# Fitting a minibinder to a Fido domain protein from Boletales

The surface covered by this 69-residue minibinder was a stretch of helices and loops on a Fido domain-containing protein from Boletales, where leucines and phenylalanines lay among aspartates and arginines. Two binder helices rested across it. Nothing here was measured: the structures were predicted, and every effect on binding was a computational judgment of the modelled interface.

Target sequence: MRTSKVQITDGSGALHYINAGCTRQTTQKSAVVRSHQYNLAFCPAERVDQQLDYICKMGRQYIARWRNPFATAAWLHVTFTRCHPFDDGNGRMARLLSSIPLLRDGYPPVCICPAARSGYYDSMNIAWEGDYQPLINCFVECIKTSLTDVEKIMA

Starting binder sequence: NDDDDDDDSLSKSTLIKFALIYFLFELLRIYKESKNGKLSKSEVIKELIEIFKDIIMFKSFKKRFEKIQ

This is the structural model for those sequences.
């Protein structure tokens, strides 16, 4: 891991040292024991780099080999969120990574409709225990809703 | 070039391609919201900085793909 520190000043003058991709293993920041949105603890700081390497290795294989892009998206989303590897930006990165298999197959990026938000959190809790199907269904329904809103002139 | 079409493994150029498409969707969203008056000028700058931070974090994440193979 190179460039553990890169200084970037935004318009407010704030410094962004974590922009170099340092994980919580390097910064030693603990994640909360429970997310108020998820009922499970995140990966302990000392195991974050190993977990992230695993996600990268398996994610590359699954993106290449799984035929259901929603299953791949759900797996990437859940495992990255559970890892919580960075001090900030984990949600945005989870959405980016899970969007890759969808975009490859011609779908829009991951989205969670406001109406589906409660079901999304329930699905994440179930996925955290190994059953990804509710989250897969959640992604499918949100994308169908987005496509229906755009194409409602088609009858 | 490095497109592994015959190998069918996920290449880094394929990963970069779809990440760039994702970031283009984000830029289009910001442009649309700014055009529609939903974002002020300072809010646009903050959104662009967040995208820049995400690009830097993605570059570090991509490096882990390259390292692990």
């Amino acid at each position: 891991m190179r460039t553990s520190k890169v200084q970037i000043t935004d318009g407010s003058g704030a410094l962004h040292y974590i922009n170099a991709g340092c994980t919580r293993q390097t910064t030693q920041k603990s994640a909360v024991v429970r997310s108020h949105q998820y009922n499970l603890a995140f990966c302990p700081a000392e195991r974050v780099d190993q977990q992230l390497d695993y996600i990268c290795k398996m994610g590359r294989q699954y993106i290449a080999r799984w035929r259901n892009p929603f299953a791949t998206a759900a797996w990437l989303h859940v495992t990255f969120t559970r890892c919580h590897p960075f001090d900030d930006g984990n949600g945005r990165m989870a959405r980016l990574l899970s969007s890759i298999p969808l975009l490859r197959d011609g779908y829009p990026p991951v989205c969670i409709c406001p109406a589906a938000r409660s079901g999304y959190y329930d699905s994440m809790n179930i996925a955290w225990e190994g059953d990804y199907q509710p989250l897969i269904n959640c992604f499918v329904e949100c994308i169908k809703t987005s496509l229906t809103d755009v194409e409602k002139i088609m009858a | 070039n490095d497109d592994d079409d015959d190998d069918d493994s996920l290449s880094k150029s394929t990963l970069i391609k779809f990440a760039l498409i994702y970031f283009l969707f984000e830029l289009l969203r910001i442009y649309k919201e700014s055009k529609n008056g939903k974002l002020s000028k300072s809010e646009v700058i903050k959104e662009l900085i967040e995208i820049f931070k995400d690009i830097i974090m993605f570059k570090s994440f991509k490096k882990r793909f390259e390292k692990i193979q």

Each trial was built on and compared with the incumbent, the leading design at that point.

## The acidic patch and the face of helix 1

Trial 1, I21T/R64E, scored below the starting design. Binder I21 in helix 1 had touched target L103, while R64 in helix 2 had formed salt bridges with target D49 and D53. The variant could not be placed with confidence. A glutamate facing two aspartates would be expected to repel them, but threonine also offered less hydrophobic surface, so either change could have been responsible.

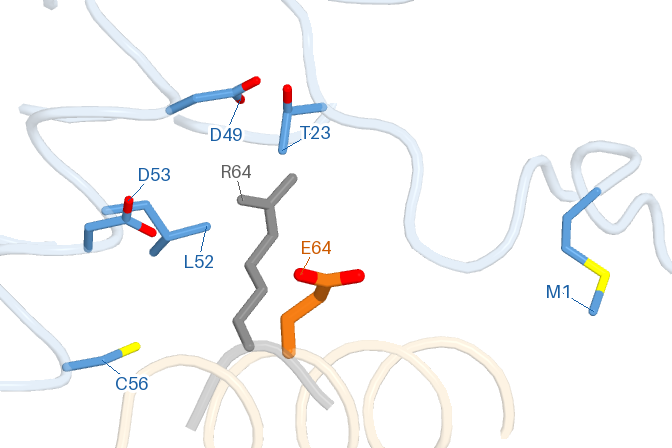
R64E near target D49, L52 and D53, with the old side chain gray, the new one orange and target residues blue. Here and below, any dashes link polar atoms that lie close in one sampled model; a bond that most other predictions lack is treated as absent in the text.

In trial 2, Y22R was predicted to destabilize the complex. The binder's tyrosine had lain against target R95, L96, S99 and P109, and with arginine the binding mode became uncertain. This single change suggested that the site suited a broad aromatic ring better than a flexible cation beside target R95.

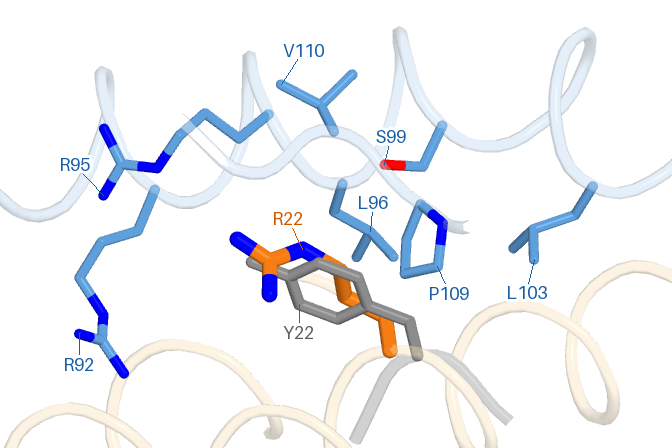
Y22R with target R95, L96, S99 and P109.

## Charged contacts along helix 2

Predicted binding improved with K53I in trial 3, making it the incumbent. The binder's lysine in helix 2 had touched target H16 and paired with D88, but it also sat near the positive charge of target R92. Isoleucine only grazed R92. Removing that repulsion was probably worth more than the salt bridge it cost.

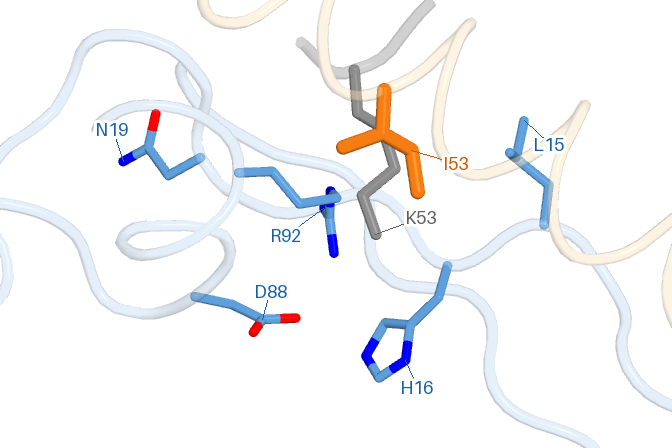
K53I with target H16, D88 and R92.

Trial 4, R64N/I68R, scored far below the incumbent. Binder R64 had bridged to target D49 and D53, and I68, at the end of helix 2, had rested against target D53, C56 and K57. No reliable placement emerged for the variant. Asparagine gave up the charge pairing while arginine put a cation where target K57 and R60 lay close, two plausible and unseparated costs.

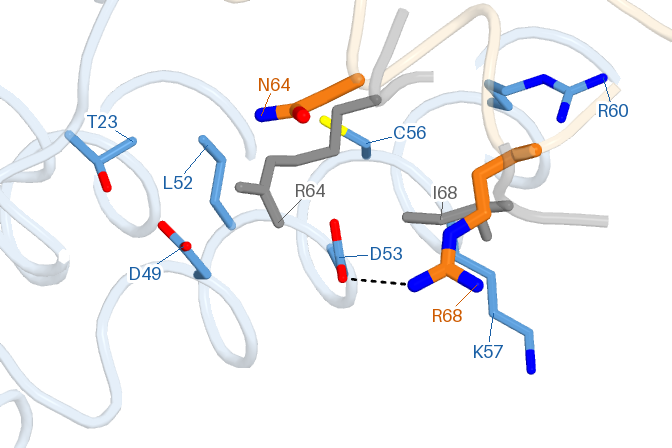
R64N/I68R with target D49, D53, C56, K57 and R60.

The calculation favored F18M/R64H in trial 5, and both changes were kept. In helix 1, methionine retained the phenylalanine's contacts with target L103 and R104 and also reached I100. Binder H64 replaced the salt bridges with a hydrogen bond to target D53, while lying against D49 and L52. Either change might have supplied the gain, but arginine was evidently dispensable at 64.

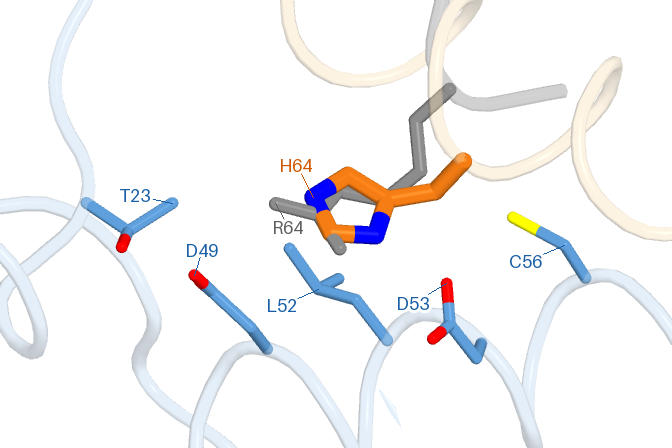
R64H with target D49, L52 and D53.

## The hydrophobic pocket and its neighboring loops

Trial 6, S60L/F61D, was strongly disfavored by the calculation. In helix 2, binder S60 had hydrogen-bonded to the backbone of target G21, and F61 had sat among target L52, C56 and L97. The variant's position was unresolved. Burying a carboxylate in that oily pocket seemed the likelier problem, although leucine might also have crowded the G21 loop.

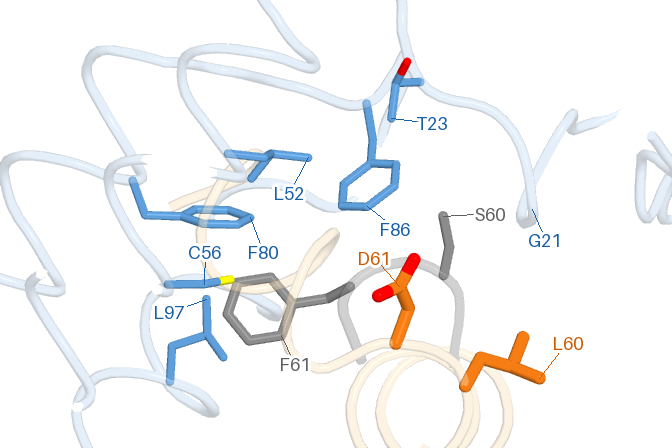
S60L/F61D, laid onto the earlier design's pose, with target G21, L52, C56 and L97.

D3E/D6I/M57N scored above the incumbent in trial 7 and replaced it. Binder positions 3 and 6, in the N-terminal loop, made no lasting target contact before or after. In helix 2, M57 had touched target F86, G89 and M93; asparagine kept F86 and hydrogen-bonded to the backbones of target G21 and D88. An amide suits exposed loop backbone, making this the visible explanation, though it was never tested alone.

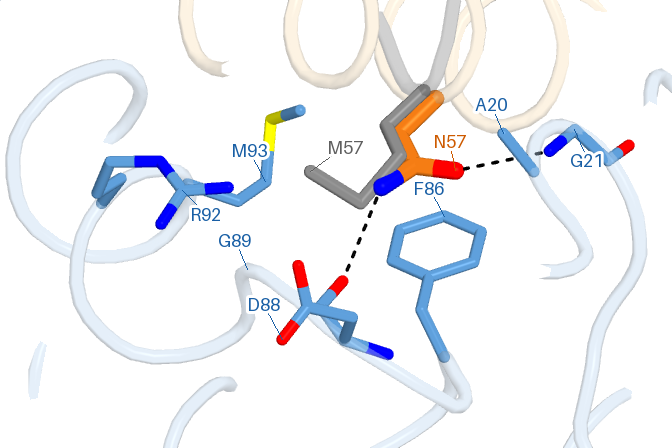
M57N with target G21, F86, D88, G89 and M93.

Predicted binding was sharply reduced by F23Y/H64Q in trial 8. Binder Y23 in helix 1 still touched target L96, as phenylalanine had. Q64 kept the hydrogen bond to target D53 and the contact with L52, trading D49 for C56. Such similar contacts did not explain so large a drop.

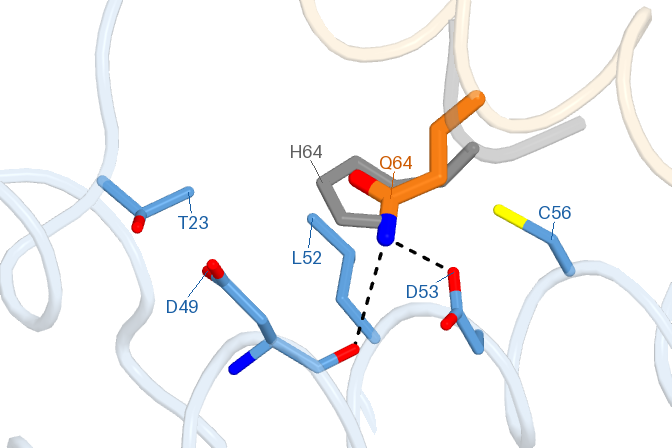
H64Q with target D49, L52, D53 and C56.

Trial 9, M18Y/D54S/F61I, scored about level with the incumbent and was not kept. Binder Y18 covered the same target residues as methionine. S54 in helix 2 lost the aspartate's salt bridge to target R92, which paired with binder E26 instead. I61 kept target L52 but exchanged C56 and L97 for F86 and M93. The pocket appeared to accept an aliphatic side chain, though gains and losses could have cancelled.

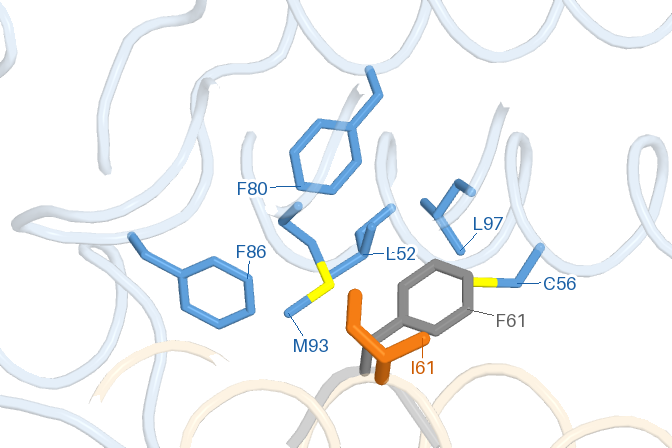
F61I with target L52, C56, F86, M93 and L97.

With N57R/I68L in trial 10, predicted binding was essentially unchanged, so the incumbent stayed. Binder R57 kept a hydrogen bond to the target's D88 backbone and gained M93, but lost the bond to G21 and brought positive charge near R92. Binder L68 remained against target C56 and K57, swapping R60 for D53. Both looked like roughly even trades.

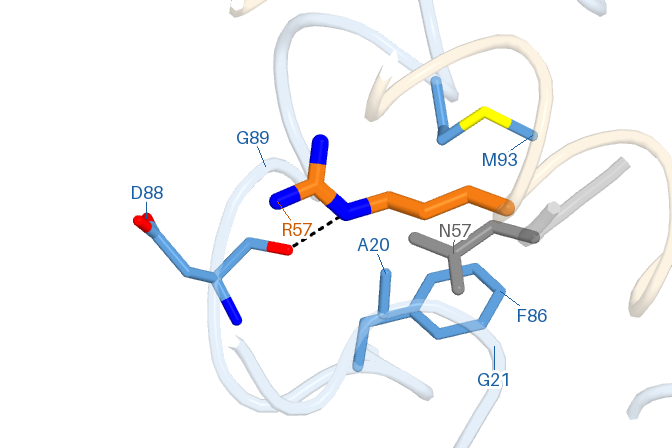
N57R with target G21, F86, D88 and M93.

Trial 11, F23V/D54A/N57T, was predicted to destabilize the complex substantially. Binder V23 lost the phenylalanine's contact with target L96, A54 touched target R92 without a salt bridge, and T57 bonded to the target's D88 backbone but no longer to G21. The binder shifted, with its F25 leaving target L103 for P108, S146 and V150. Since similar losses at 54 and 57 had been tolerated in trials 9 and 10, suspicion fell on F23V, or on the combination.

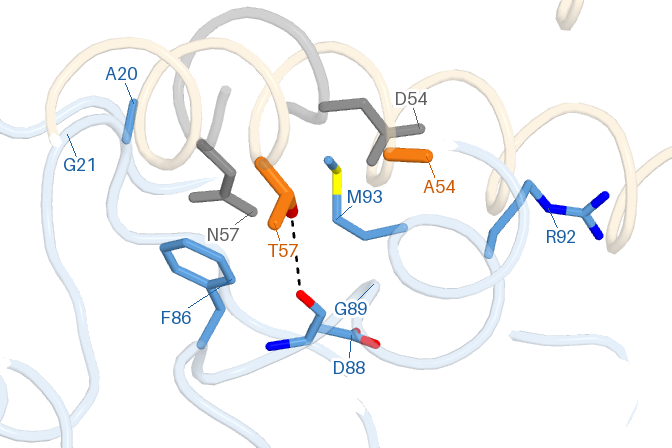
D54A/N57T with target G21, F86, D88 and R92.

## Around target R92 and the glycines

E50K, in trial 12, was neither favored nor disfavored and was set aside. The binder's glutamate in helix 2 had formed a salt bridge with target R92; lysine touched R92 without one. Because even charge reversal made little difference, that pairing probably contributed little.

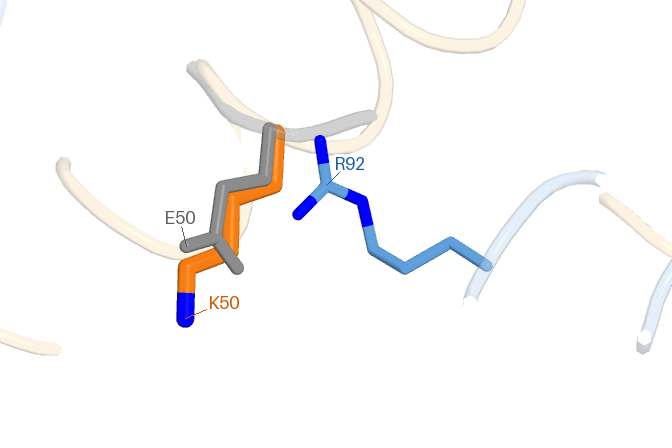
E50K beside target R92.

Trial 13, D54V/S60V, was predicted to stabilize the complex and became the incumbent. Binder V54 gave up the salt bridge but lay against target G89, R92 and M93. V60 lost the serine's hydrogen bond while staying against target G21 and F86. Helix 1 adjusted too, with binder A19 gaining target L96 and F25 losing L103. Compact hydrophobic side chains may have fitted well over these glycines, though neither valine could be credited separately.

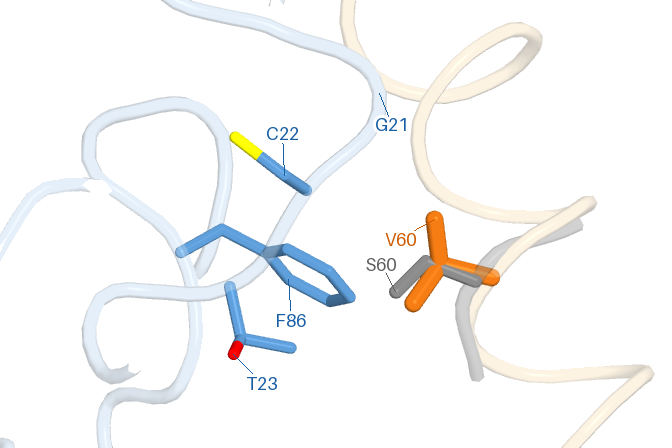
S60V with target G21 and F86.

## The nonpolar contacts of both helices

I56T/I68V scored on a par with the incumbent in trial 14 and was dropped. Binder T56 in helix 2 touched target A20 just as isoleucine had. Binder I68 had by then lost consistent contact with the target, whereas valine met D53, C56 and K57. That brought no net gain, perhaps because other contacts were lost, including binder L15 with target I100.

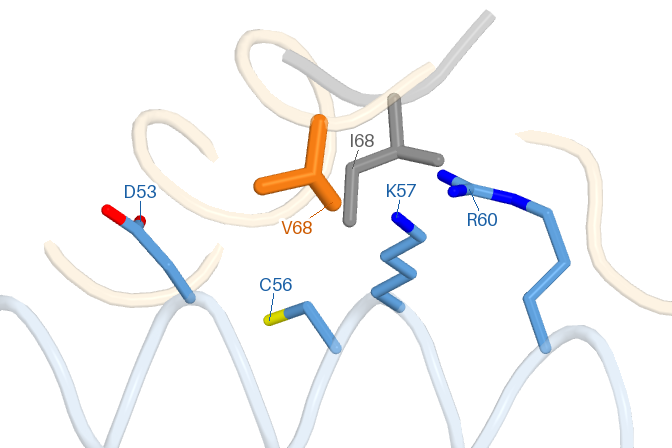
I68V with target D53, C56 and K57.

Trial 15, M18L/F52I, left predicted binding about where it was, and neither change was carried forward. Binder L18 reached target I100, L103 and R104 like methionine. In helix 2, I52 lost the phenylalanine's contact with target V6, suggesting that this contact mattered little.

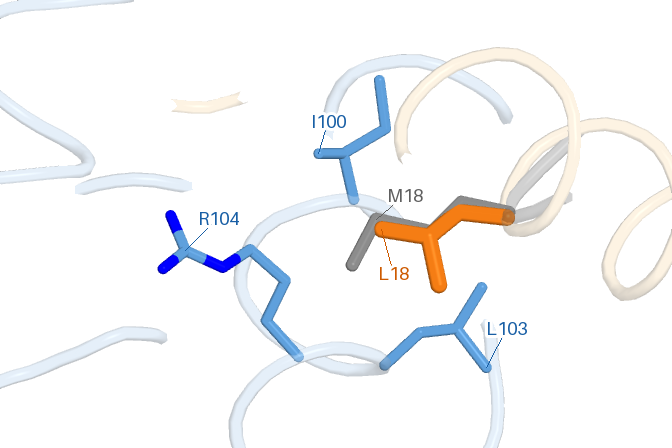
M18L with target I100, L103 and R104.

The calculation favored F61M/I68A in trial 16, and the pair was adopted. Binder M61 kept target L52 and L97, gave up C56 and added F80, F86 and M93. A68 touched target C56 and K57, where isoleucine had been disengaged. Binder H64 also gained target C56, and F65 gained L97. A flexible pocket residue and a smaller helix end may together have let helix 2 settle more snugly.

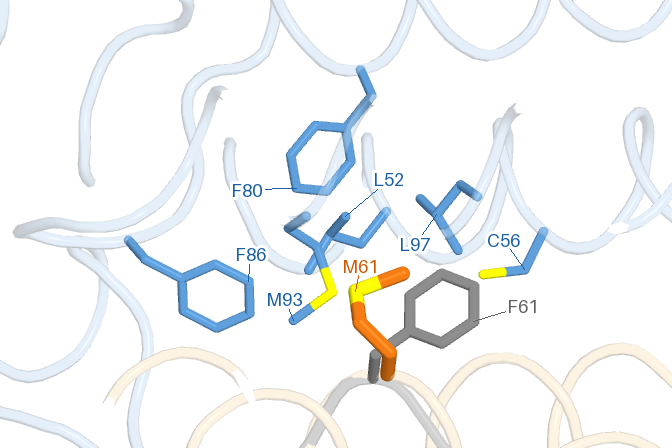
F61M with target L52, F80, F86, M93 and L97.

## What this target wants from a binder

The best design overall came from trial 16 and carried D3E/D6I/F18M/K53I/D54V/M57N/S60V/F61M/R64H/I68A. It scored far above the start, with a confidently predicted interface.

Final binder sequence: NDEDDIDDSLSKSTLIKMALIYFLFELLRIYKESKNGKLSKSEVIKELIEIFIVIINFKVMKKHFEKAQ

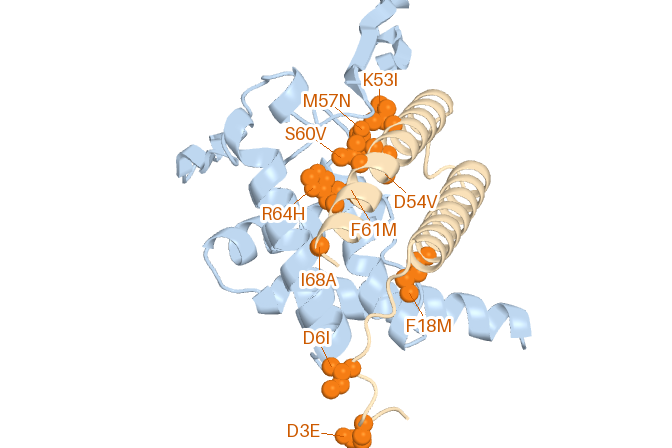
The final complex, with the target pale blue, the binder pale orange and side chains that differ from the start as orange spheres.

On helix 1, the predictions favored keeping Y22 against target R95, L96 and P109, and F23 against target L96; both variants that altered 23 fell steeply, though alongside other changes. Binder position 18 accepted methionine, leucine or tyrosine over target I100, L103 and R104.

On helix 2, they favored a hydrophobic core, with methionine at 61 in the target's L52, F80, F86, M93 and L97 pocket, flanked by binder F58 and F65, which were never varied. The preferred design had isoleucine at 53, valines at 54 and 60, and alanine at 68. Its polar partners were N57 for the target's G21 backbone and H64 for target D53. Of these choices, only I53 was supported by an isolated change.

The calculations argued against arginine at binder position 22 and lysine at 53. More tentatively, they disfavored aspartate at 61, arginine at 68, and glutamate, asparagine or glutamine at 64. Individual salt bridges often proved expendable, and the predictions generally favored close nonpolar fit with a few well-placed hydrogen bonds.